# Mutating a nanobody against thioredoxin

Our target is thioredoxin from an unclassified Candidatus Omnitrophota bacterium: MSGSIIELNDAKFKSEVGASKIPVMVDFWASWCGPCKMMSPIVEEVAGEYSGKIKMAKLSVEDNPAMATQLGIMNIPTFVFFKNGEEVSRFSGAVSKKELVKHVEEIING

Our starting binder is a nanobody, numbered sequentially along its chain: QVQLVETGGGLVQPGGSLRLSCTASGFIFDRVDLTWYRQAPGKQRELVAVIFSGDGSTNYTDSVRGRFTISRDNTKNMVYLQMNSLKPEDTAVYYCNVLFNPSWGQGTQVTVSS

In silico complex, binder last:
Amino acid sequence: MSGSIIELNDAKFKSEVGASKIPVMVDFWASWCGPCKMMSPIVEEVAGEYSGKIKMAKLSVEDNPAMATQLGIMNIPTFVFFKNGEEVSRFSGAVSKKELVKHVEEIING
Amino acid sequence: QVQLVETGGGLVQPGGSLRLSCTASGFIFDRVDLTWYRQAPGKQRELVAVIFSGDGSTNYTDSVRGRFTISRDNTKNMVYLQMNSLKPEDTAVYYCNVLFNPSWGQGTQVTVSS
């Protein structure tokens, strides 16, 4: 019952992101990251509101360092948006729900 | 290319203090999270402290909370670790890094012994 957010690991990343027929947002996070924990409930709310329009996923960089390294993640939280398996944008840091929705809407409508 | 140079280690008595410094280059300094790790003999490298680029917040491993302070100076591309109330278990090689960078500097040795 993790809701609408898919938990990734390095092994599942390419299939879950690459096979998706809708945009994917991946939340790169760690358990020791205070700003990441502040964003978690906001991401859950937006995931519910945009169910079926964007796939929300998360990847713990503590347990899965390979993708974070490959994508050049150097600060967290970082949110990376994919369309058709390719990164189209990213942003970093804790933001308001309104600001997250703005990013999501740009990806869905662009 | 990321380059990391740690300094400030040394031999200190229990209860003493040291300030570690790190110069870091090869990235946009104010956009990266900065860390200190340490590795004691025979142990795996462990995260000691992190300072987040977004809001400037910090976090620490429990064994150093209240005793160590991480800080950054974005104008000098420096990260620091102020270590107070040092204990023998703090003996280790200390490394700074950019979060998730796979390359490490040489580190700086801290030895806490009477």

All structures and binding outcomes here are predictions, with no experiment behind them.

## V98L and L99T

Our first mutant carries V98L and L99T in the binder's CDR3, and its predicted affinity is compromised. In the starting design, V98 rests against the target's M74, and L99 against the target's W32 and I76. The mutant has no reliable placement. A short, polar threonine may cover that hydrophobic patch poorly, although either mutation could be responsible. We keep the starting design.

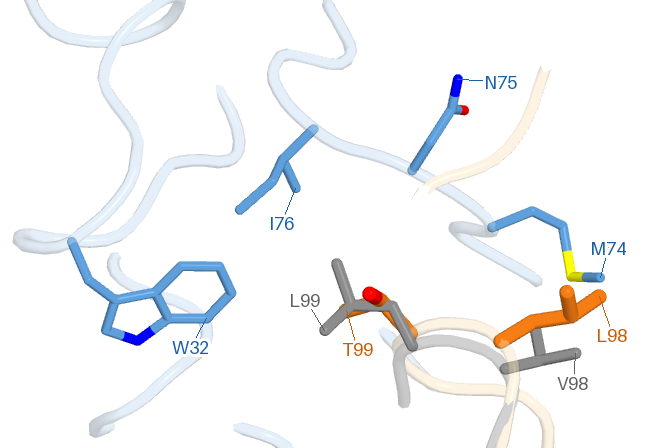
V98L and L99T near target W32, M74 and I76, with old side chains gray, new ones orange and target residues blue. Dashes in these pictures mark polar contacts in a single prediction; only those that persist from model to model count as bonds in the text.

## S53V and G54Y

In CDR2, the S53V and G54Y mutations boost predicted affinity. Binder position 53 trades a hydrogen bond to the target's N75 for packing against it. The glycine has no steady contact, whereas tyrosine lies against the target's G93 and A94 and hydrogen-bonds to the A94 backbone. Such small residues plausibly leave room for a broad ring. We carry both mutations forward.

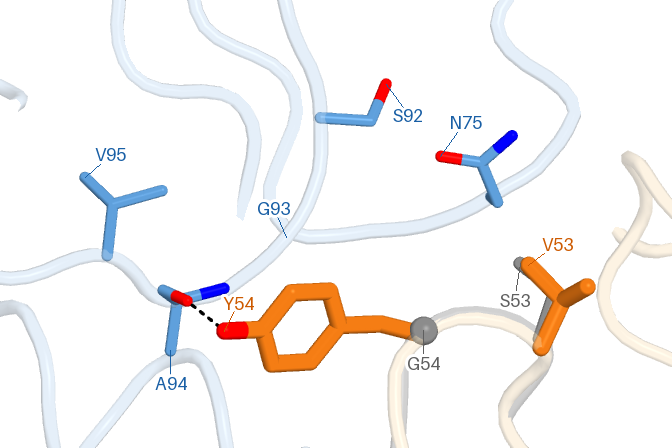
S53V and G54Y beside target N75, G93 and A94.

## Y54K and L99F

With Y54K and L99F installed, we expect a far inferior binder to the best design so far. No convincing bound arrangement emerges. Lysine removes the ring from the target's G93 and A94, while phenylalanine may crowd the space that leucine fills among the target's W32, N75 and I76. We keep neither.

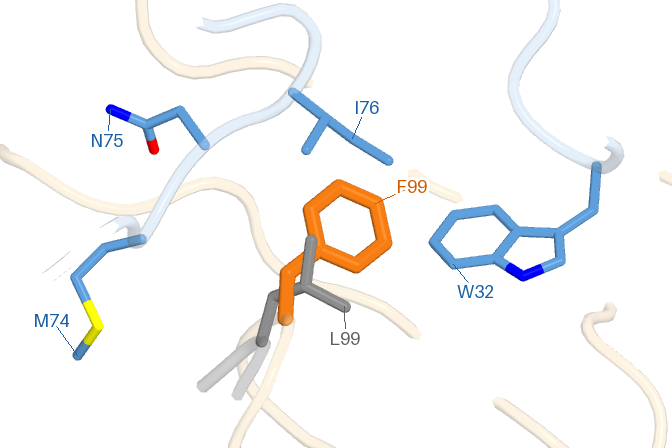
L99F among target W32, M74, N75 and I76.

## F52A and Y54G

The likely effect of F52A with Y54G is that binding gets much weaker. The binder's F52 covers the target's W32, C33 and P35, and its Y54 covers the target's G93 and A94. Removing both rings presumably sacrifices too much buried surface, and the mutant cannot be placed with confidence. The best design so far stands.

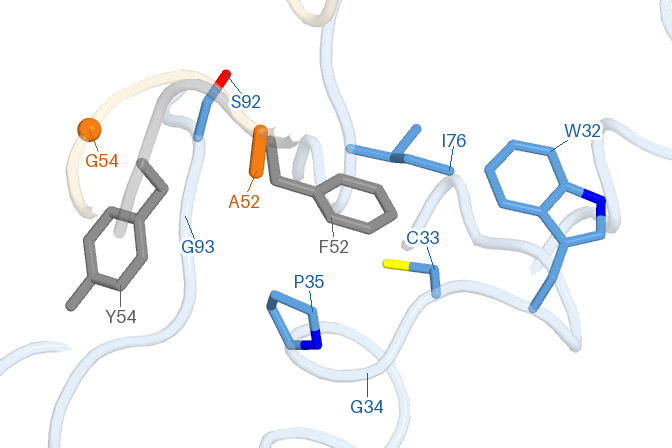
F52A and Y54G, laid onto the earlier design's pose, near target W32, C33, P35 and G93.

## V32M and N59F

For V32M with N59F, the prediction is essentially no effect. Methionine touches the target's M74 just as valine does, although the binder's V98 loses its contact there. At binder position 59, a hydrogen bond to the backbone of the target's W32 gives way to packing on that residue. These look like roughly even trades, and we adopt neither.

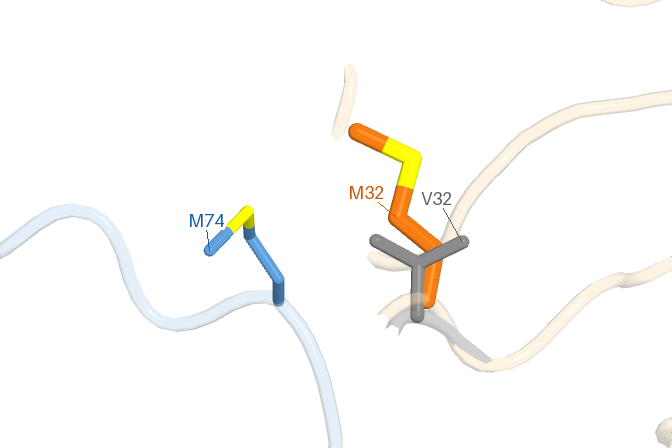
V32M next to target M74.

## V98M and F100W

Modelled affinity for V98M with F100W comes out lower. Beforehand, the binder's V98 meets the target's M74, and F100 nestles among the target's V61, A68, I73 and I76. Afterward, the binding geometry is uncertain. Tryptophan may be too bulky for that hydrophobic pocket, but we cannot separate its effect from the methionine's. Both are dropped.

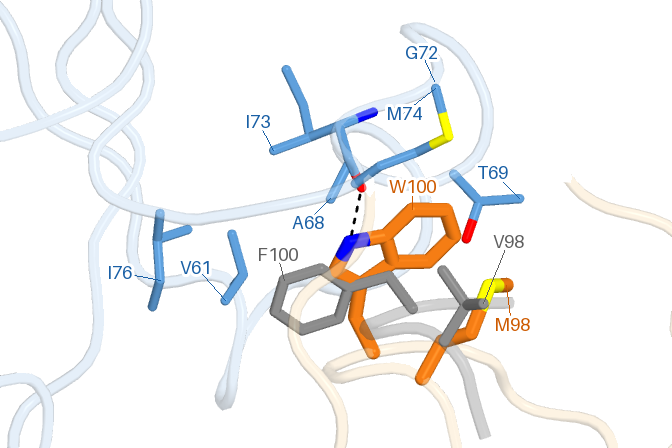
V98M and F100W with target V61, A68, I73, M74 and I76.

## F52Q and F100L

The F52Q and F100L mutations greatly boost computed affinity. Glutamine gives up the ring's contacts with the target's C33 and P35, stays against W32 and adds a hydrogen bond to the target's I76 backbone. Leucine retains the target's V61, A68 and I73, and reaches P65 instead of I76.

Neighbors adjust too. The binder's S57 now meets target P35, its L99 shifts from target I76 to M74, and its V98 and P102 lose their contacts. Satisfying a backbone polar group and easing the pocket's fit could both contribute. This becomes the best design so far.

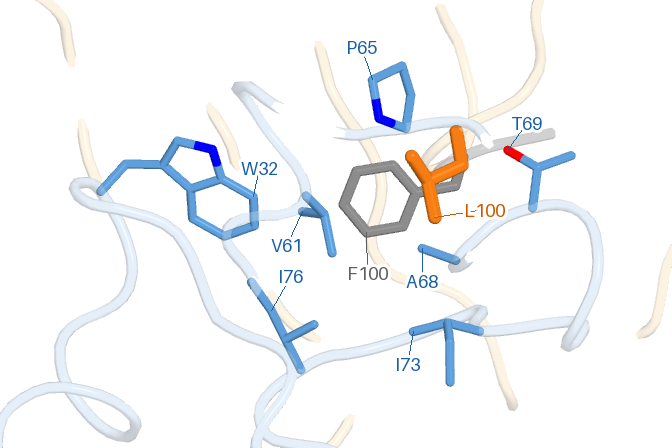
F100L among target V61, P65, A68, I73 and I76.

## D33E and Y54F

With D33E and Y54F installed, the binder is predicted to be far inferior. Both look conservative, yet no dependable complex results. The binder's D33 pairs backbone to backbone with the target's M74, touches N75 and hydrogen-bonds to the I76 backbone, so an extra methylene could upset a precise fit. Phenylalanine, meanwhile, lacks the hydroxyl that Y54 can offer the target's A94 backbone. We leave both behind.

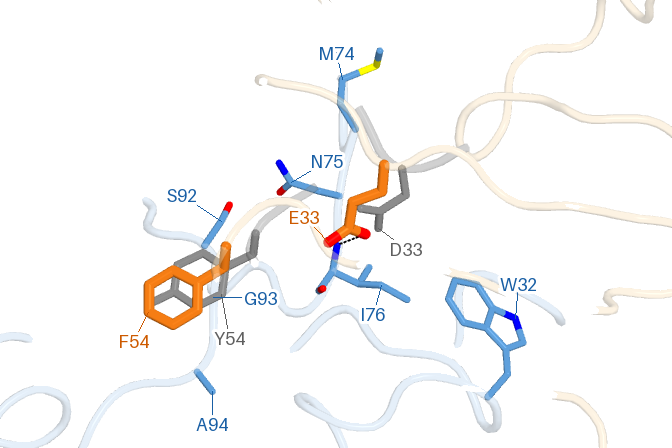
D33E and Y54F near target M74, N75, I76 and A94.

## R31E and S57Y

The expected effect of R31E with S57Y is stronger binding. Binder position 31 keeps its hydrogen bond to the target's N75 despite the charge reversal, because that bond uses the binder's backbone. Tyrosine 57 spreads over the target's G34 as well as P35, and the binder's Y54 gains packing on target P35 and A94. Aromatic rings often sit well against proline, which may explain the gain, though charge could matter too. Both mutations go forward.

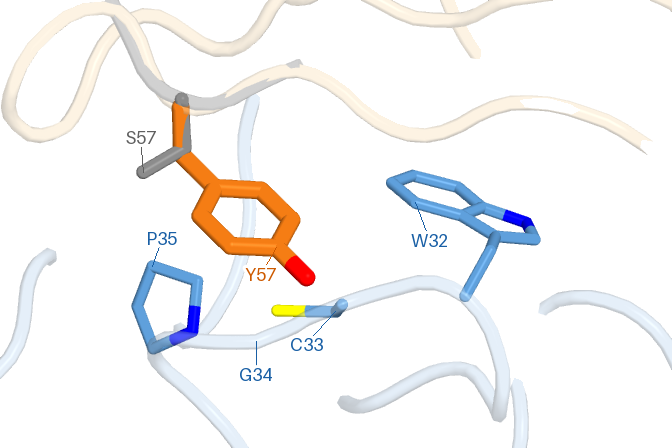
S57Y beside target W32, C33, G34 and P35.

## E31M and L99Y

The prediction for E31M with L99Y is strongly unfavorable. Binder position 31 again holds its backbone bond to the target's N75. Tyrosine 99 keeps the target's W32 but leaves M74 and N75 for V61. The binder's Q52 also loses target C33, and its L100 loses target P65. The larger ring may be disturbing the packing around it, and the lost negative charge may also cost something. Neither mutation stays.

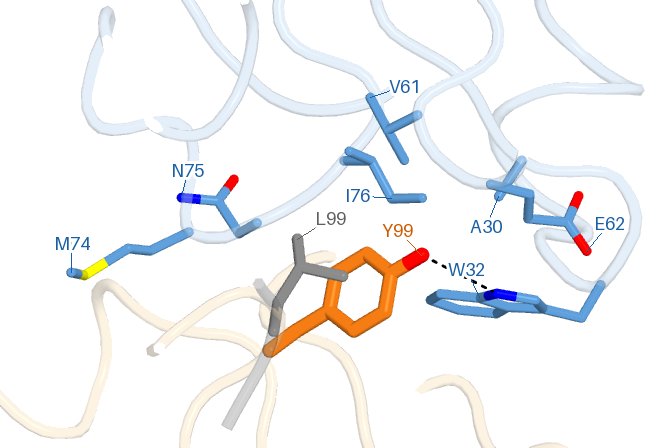
L99Y with target W32, V61, M74 and N75.

## D33G and Y57D

Predicted affinity for D33G with Y57D is severely compromised, and we get no trustworthy picture of the complex. Glycine removes the side chain that fits against the target's loop from M74 to I76, and may loosen the binder's backbone. Aspartate puts a charge where a ring covers the target's G34 and P35. We retain D33 and Y57.

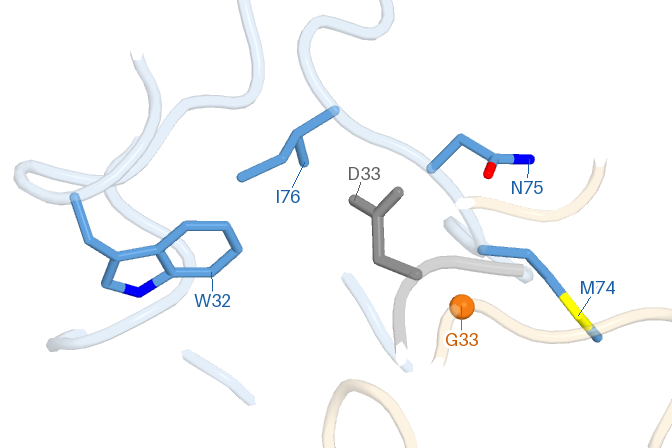
D33G facing target M74, N75 and I76.

## Q52M and Y54G

The Q52M and Y54G mutations sharply reduce modelled affinity. Methionine touches the target's W32, C33, P35 and I76 but cannot make glutamine's hydrogen bond. Glycine surrenders the tyrosine's hold on the target's P35, G93 and A94. The binder's Y57 and L99 pick up packing, apparently too little to compensate. We discard this mutant.

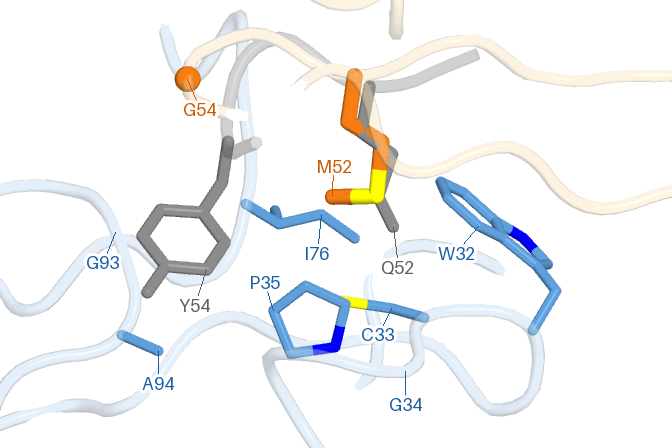
Q52M and Y54G near target W32, P35, I76, G93 and A94.

## V53S and Y54G

With V53S and Y54G restoring the starting residues, we expect a much poorer binder. Serine recovers its hydrogen bond to the target's N75, but glycine leaves the target's P35, G93 and A94 without the Y54 ring. Other contacts shift in both directions. Since the binder still has Q52, this supports the value of V53 and Y54 as a pair, and we keep them.

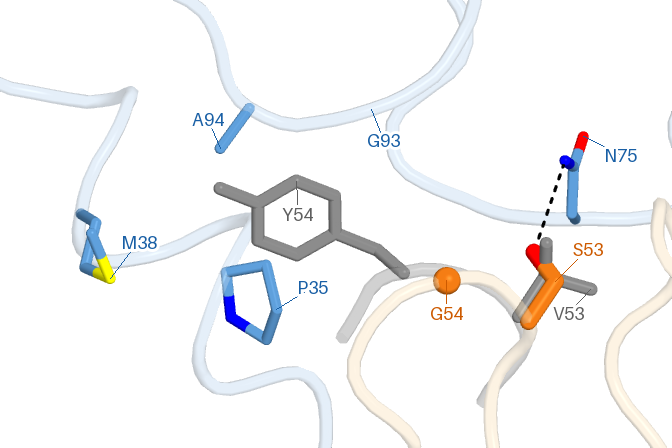
V53S and Y54G beside target P35, N75, G93 and A94.

## Y54L and L100Y

Under Y54L and L100Y, predicted binding gets much weaker. Leucine 54 reaches the target's P35 but misses G93 and A94. Tyrosine 100 makes a backbone hydrogen bond to the target's T69, but the packing on P65, A68 and I73 disappears. That bond seems a poor exchange for nonpolar contact at both sites. The best design so far is unchanged.

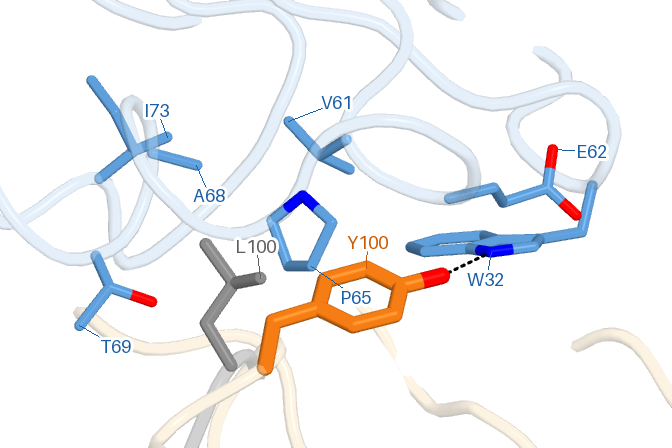
L100Y near target P65, A68, T69 and I73.

## V53I and Y54L

The computed verdict on V53I with Y54L is strongly unfavorable. Isoleucine keeps valine's contact with the target's N75, while leucine settles against the target's N75 and S92, away from P35, G93 and A94. Losing the ring is the likelier cause, although the extra bulk at 53 is not tested alone. We take neither mutation.

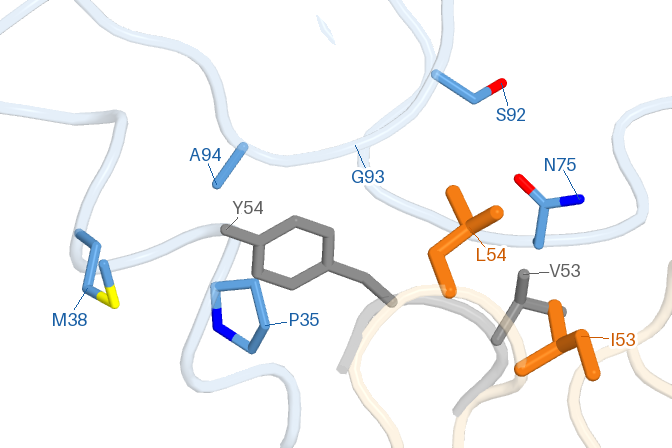
V53I and Y54L with target P35, N75, S92, G93 and A94.

## N59I and L100M

Expected affinity for N59I with L100M is reduced. Isoleucine replaces a hydrogen bond to the target's W32 backbone with packing. Methionine keeps leucine's partners and adds the target's V61 and a backbone bond to T69. Other binder residues gain contacts too, although Q52 loses target C33. The contacts do not readily explain the decline, especially as the N59F mutant loses the same hydrogen bond with little net effect. We set this mutant aside.

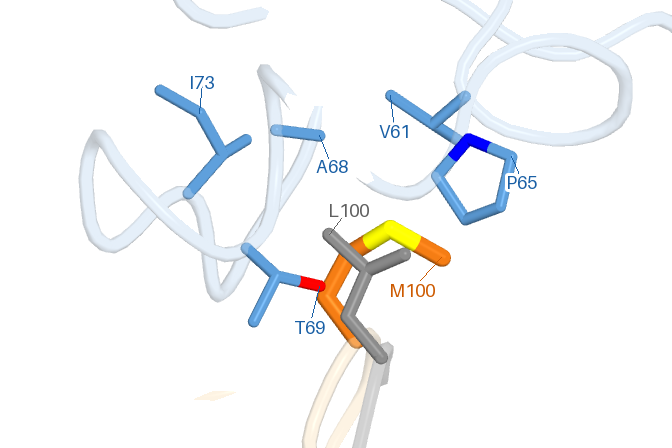
L100M among target V61, P65, A68, T69 and I73.

## What this target wants from a binder

The best design overall combines R31E, F52Q, S53V, G54Y, S57Y and F100L. Its interface is modelled with confidence, and it is predicted to bind far better than the start.

Here is its sequence: QVQLVETGGGLVQPGGSLRLSCTASGFIFDEVDLTWYRQAPGKQRELVAVIQVYDGYTNYTDSVRGRFTISRDNTKNMVYLQMNSLKPEDTAVYYCNVLLNPSWGQGTQVTVSS

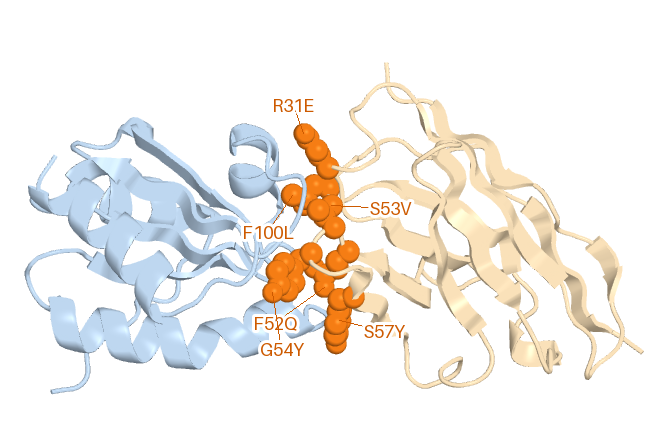
The whole final complex, with the target pale blue, the binder pale orange and side chains that differ from the start as orange spheres.

Because the mutations come in pairs, our lessons about single positions are inferences. Along the target's loop from M74 to I76, the predictions favor precise hydrogen bonding to the backbone, supplied by the binder's aspartate 33 and glutamine 52, with valines 32 and 53 packing alongside. Over the target's G34, P35, G93 and A94, they favor tyrosines at binder positions 54 and 57. Every mutant that replaces Y54 fares far worse.

In CDR3, the predictions favor medium-sized aliphatic side chains: leucine 99 against the target's W32, M74 and N75, and leucine 100 against its P65, A68 and I73. The binder's L47, V50 and N59 complete the surroundings of the target's W32, while binder position 31 holds its backbone bond with every side chain tried.

The predictions argue against aromatic rings at binder positions 99 and 100, a small polar residue at 99, lengthening or removing the side chain at 33, and giving up either tyrosine. They favor a close fit at each site, and extra contacts alone do not guarantee a better design.